# An antibody Fv against a bacterial DUF3253 protein

The binder covered two helices and the adjoining loops of a bacterial DUF3253 domain-containing protein, a surface where charged side chains surrounded a small hydrophobic patch.

Target: MSDAAIREAILAAAVARGADKSLCPSEVARALAPEDWRPLMGRVRREAIALAREGRIEVLRKGRPVDPGAEIRGVIRLRIRP

Starting Fv: VH: EVKLHQSGAELVNPGASVKISCKAPGYTLILRYVEWVKQRPGHGLEWIGEILPLYGKTNYNEKFKDKATFTADTSSNTAYMQLSSLTSDDSAVYYCAKTPILYWGQGTTVTVSS VL: DIELTQSPSSMYASLGERVTITCKASQDIYYSLNWFQQKPGKSPKTLIYHASRLADGVPSRFSGSGSGQDYSLIISSLEFEDMGIYYCLQLSPNMMTFGGGTKLELK

All structures and all effects of sequence changes came from computational prediction, not measurement. Numbering is sequential along each chain; binder residues carry VH or VL, and unprefixed residues belong to the target. Each round started from the baseline, the best design so far.

## Contacts along the first helix

Round 1 made the change VH L52M in CDR-H2, where leucine rested against V15 and I80. The predicted effect was negative. Methionine kept V15 but lost I80, suggesting that branched leucine bridged the pair better.

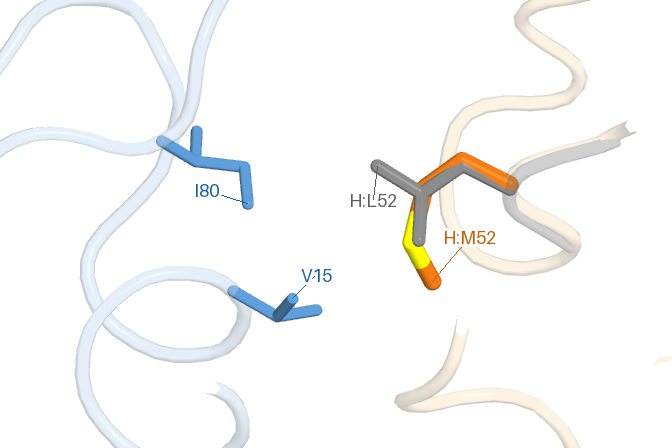
VH L52M beside V15 and I80, with the old side chain gray, the new one orange and target residues blue. Here and below, any dashes link polar atoms that lie close in one sampled model; the text counts only contacts that most of the models share.

Round 2 tested VH I101A at a CDR-H3 residue lying against A4 and R7. It was predicted to destabilize the complex greatly. No reliable binding pose emerged, perhaps because alanine was too small to support the loop against the helix.

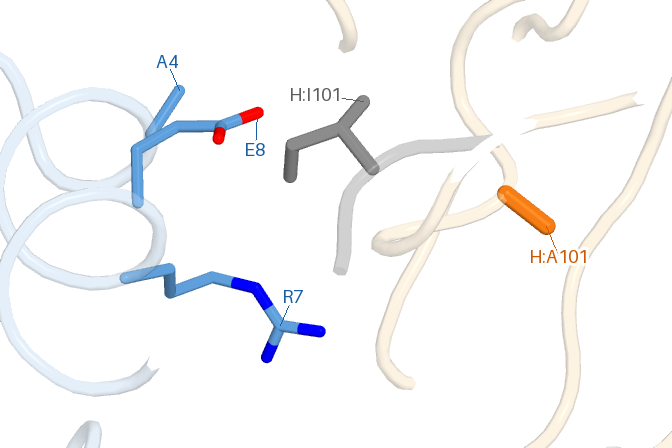
VH I101A overlaid on the earlier pose, near A4, R7 and E8.

## The VL loops and the second helix

Round 3 combined VL Y30F + VL D56L. The tyrosine contacted R53 and G69, while the aspartate grazed S2 and A4. The calculation strongly disfavored the pair. The binder could not be placed confidently, and the losses of hydroxyl and charge could not be judged separately.

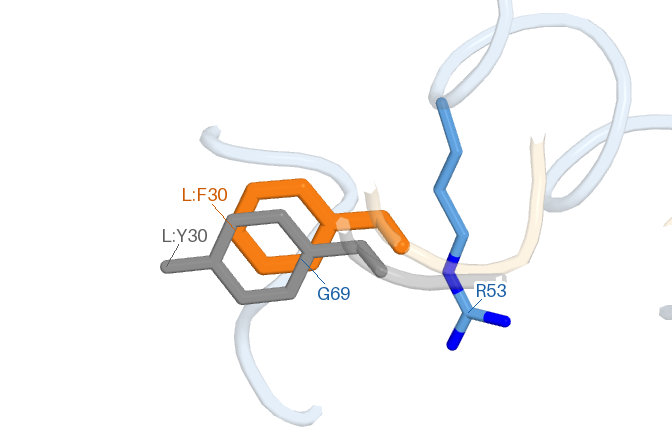
VL Y30F overlaid on the earlier pose, near R53 and G69.

In round 4, VL H50Q replaced a CDR-L2 histidine that leaned on A50 and R53 and hydrogen-bonded to E54. The predicted effect was strongly negative. Glutamine bonded instead to the backbone of distant A19, and VH lost contacts with L11, L51 and R56. This rearrangement suggested that the histidine helped orient the Fv.

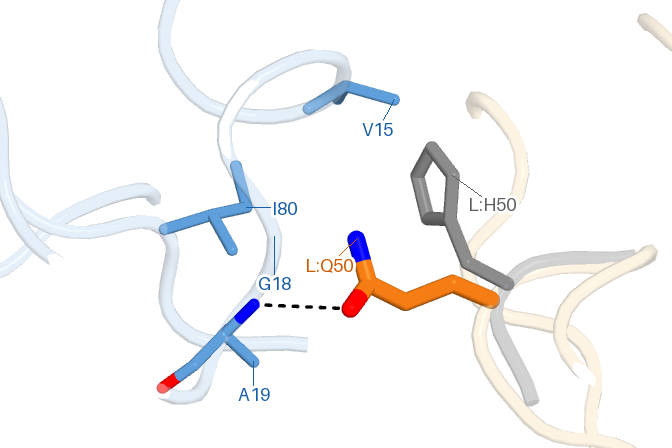
VL H50Q near V15, G18, A19 and I80, with the old binder overlaid on the new pose.

Round 5 introduced VL S32D + VL P93T. The serine touched E54 and hydrogen-bonded to the R53 backbone; the proline sat against G55 and R81. Together, the changes were predicted to destabilize the complex severely. The pose became uncertain. Repulsion between aspartate and E54 was plausible, although neither change was tested alone.

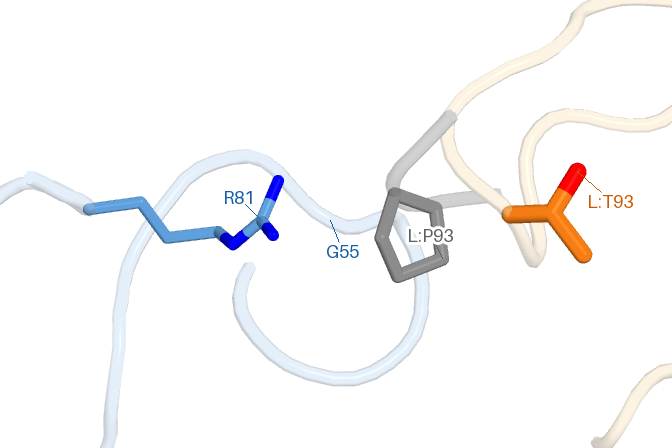
VL P93T overlaid on the earlier pose, near G55 and R81.

Round 6 tried VL Y31N in CDR-L1, where tyrosine only brushed R53. The calculation favored it, and it entered the baseline. Asparagine made no persistent target contact, so the contacts did not explain the gain.

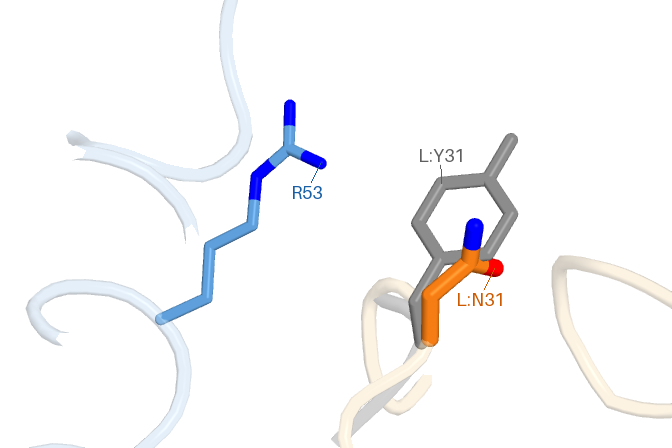
VL Y31N shown with the target's R53.

## The VH loops around the hydrophobic patch

In round 7, VH R32Q replaced a CDR-H1 arginine that formed a salt bridge with E8. The change was disfavored by the calculation. Glutamine only skimmed E8, L11 and A12, apparently giving up the charge pair for little in return.

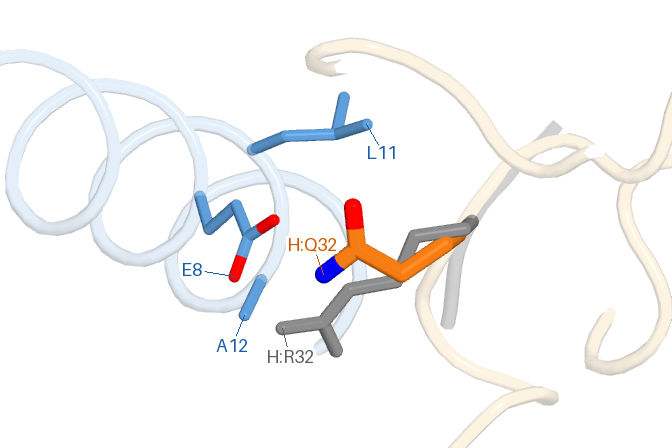
VH R32Q beside E8, L11 and A12.

Round 8 tested VH Y55H + VH P100V. The tyrosine covered V15 and I80 and hydrogen-bonded to the V15 backbone. The proline nestled among R7, E8, L11 and L51, with its backbone bonded to R7. The predicted effect was negative. Histidine preserved the tyrosine's contacts, but valine lay against R56 instead. Hydrogen bonds appeared from VH T99 to E8 and VL D56 to S2, while VH E35 lost its salt bridge with R56 and VH I101 left A4 and R7. A shifted CDR-H3 may have been costly, though neither change was isolated.

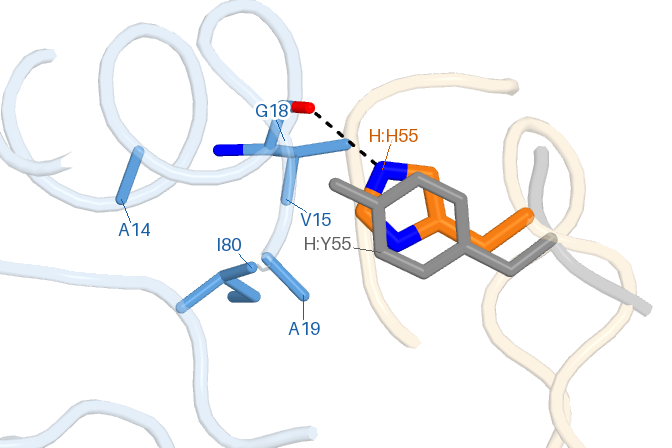
VH Y55H among A14, V15, G18, A19 and I80.

Round 9 made VH K57D in CDR-H2, where lysine touched P82 and hydrogen-bonded to the backbones of R81 and P82. It was predicted to destabilize the complex greatly. No dependable pose remained, probably because aspartate could not donate hydrogen bonds to backbone oxygens.

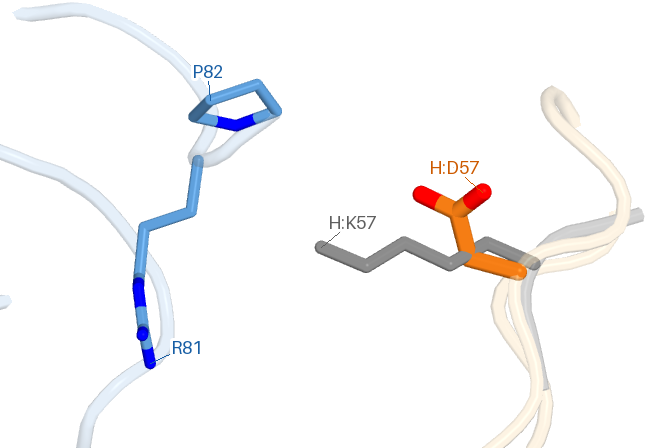
VH K57D overlaid on the earlier pose, near R81 and P82.

Round 10 examined VH Y33V, at a CDR-H1 tyrosine pressed against L11 and R56. The calculation strongly disfavored it. Valine scarcely reached either residue, and VH Y55 lost I80. The ring's reach and broad face seemed necessary here.

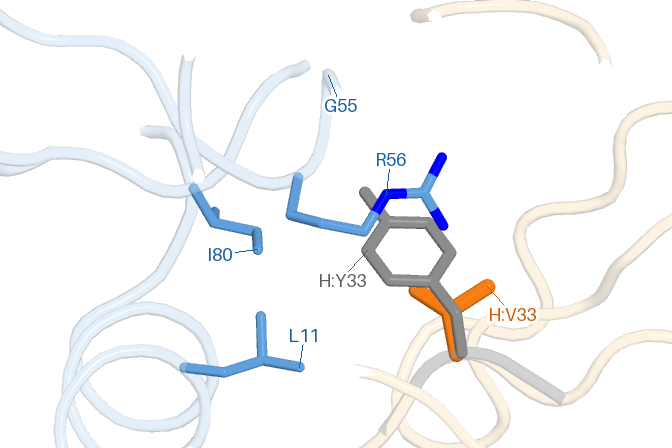
VH Y33V with L11, G55, R56 and I80.

Round 11 combined VH K57R + VH P100T, replacing the lysine bonded to R81 and P82 and the proline seated among R7, E8, L11 and L51. The pair was predicted to stabilize the complex and joined the baseline. Arginine kept the backbone bonds, threonine lightly touched R7, L51 and E54, and VH I101 lost R7. New hydrogen bonds linked VH Y33 to the R56 backbone and the VL P93 backbone to R81. These may have supplied the gain, which could not be assigned to either change.

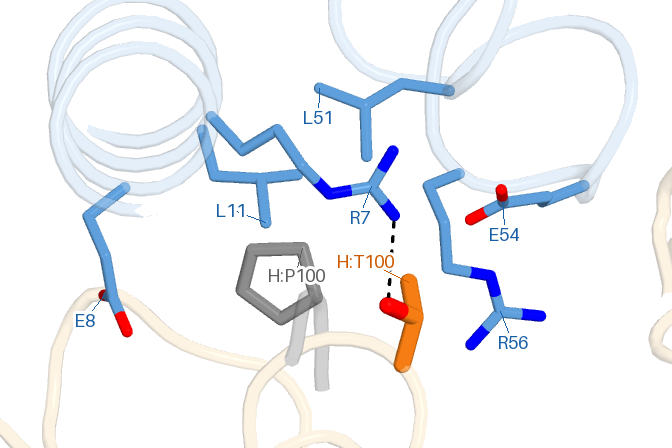
VH P100T among R7, E8, L11, L51, E54 and R56.

## Polar contacts across the site

In round 12, VH R57F replaced the new arginine, which bonded to the R81 and P82 backbones. The predicted effect was large and negative. Phenylalanine merely rested on P82, while VH Y33 lost L11 and I80 and moved its hydrogen bond from the backbone of R56 to that of R81. As with aspartate, the lack of a long, positive hydrogen-bond donor was the likely cause.

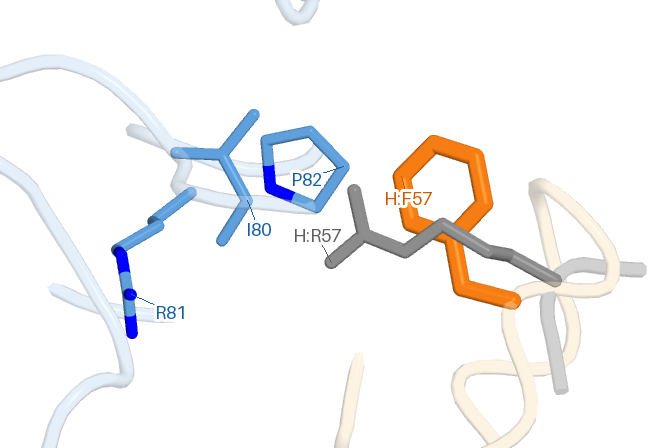
VH R57F beside I80, R81 and P82.

Round 13 tried VL R53S. This CDR-L2 arginine formed a salt bridge with E47 but also lay near the positive R7 and R46. The change was predicted to destabilize the complex. Serine held no lasting contact, suggesting that the salt bridge had outweighed the repulsion.

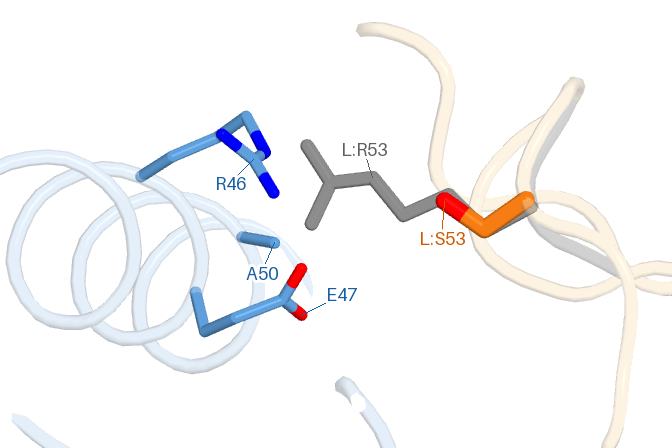
VL R53S near R46, E47 and A50.

Round 14 tested VL H50N + VL L91H. Both original residues contacted E54, and the histidine also met A50 and R53. The pair was heavily disfavored by the calculation. No trustworthy pose was found. Losing the histidine may have mattered, as in round 4, but the second change could also have contributed.

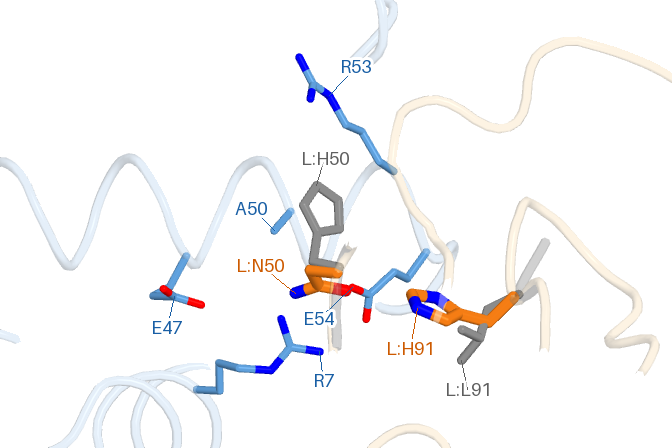
VL H50N + VL L91H overlaid on the earlier pose, near R7, E47, A50, R53 and E54.

Round 15 made VH R32M, where arginine lay against E8 and formed a salt bridge with it. The predicted effect was positive, and the change was kept. Methionine fitted against E8, L11 and A12, and VH T100 settled onto L51. Hydrophobic packing apparently repaid the lost salt bridge, as polar glutamine had not.

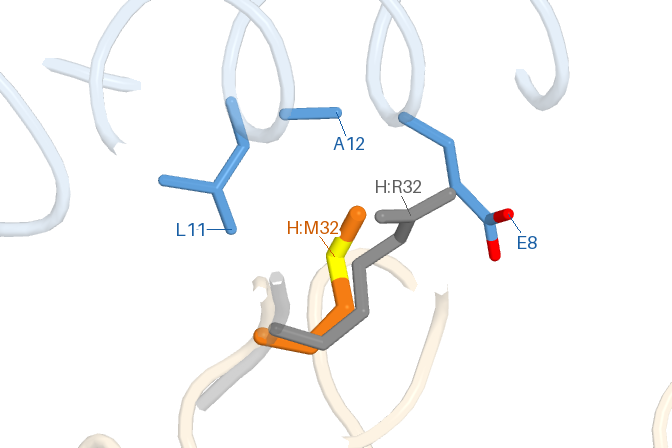
VH R32M beside E8, L11 and A12.

## The whole interface

The best design carried VH R32M + VH K57R + VH P100T + VL Y31N. The calculation strongly favored it over the start and modelled its interface confidently.

Final Fv: VH: EVKLHQSGAELVNPGASVKISCKAPGYTLILMYVEWVKQRPGHGLEWIGEILPLYGRTNYNEKFKDKATFTADTSSNTAYMQLSSLTSDDSAVYYCAKTTILYWGQGTTVTVSS VL: DIELTQSPSSMYASLGERVTITCKASQDIYNSLNWFQQKPGKSPKTLIYHASRLADGVPSRFSGSGSGQDYSLIISSLEFEDMGIYYCLQLSPNMMTFGGGTKLELK

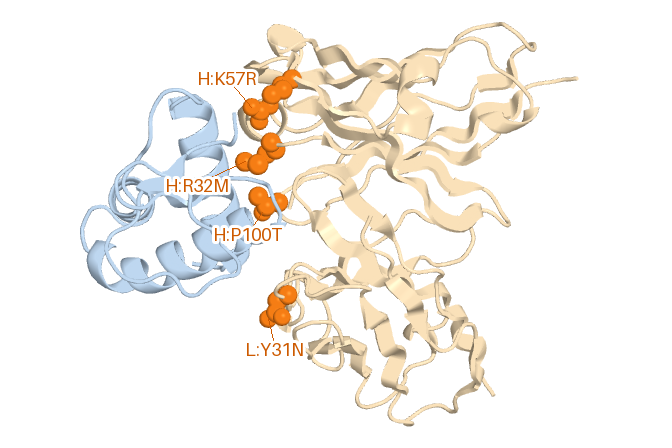
The final complex, with the target pale blue, the binder pale orange and the changed side chains as orange spheres.

The predictions favored covering L11, V15 and I80 with hydrophobic side chains: methionine at VH 32, tyrosine at VH 33 and leucine at VH 52. In CDR-H3, they preferred isoleucine to alanine at VH 101 and accommodated proline or threonine at VH 100. Around this core, they favored a long, positive donor at VH 57 for the R81 and P82 backbones, histidine at VL 50 for E54, and arginine at VL 53 for E47. The best model also retained salt bridges from VH E35 and VH E50 to R56, and from VH K98 to E8. The predictions argued against shrinking VH 33 or VH 101, placing an acid or a nonpolar ring at VH 57, and surrendering a salt bridge without gaining packing in return.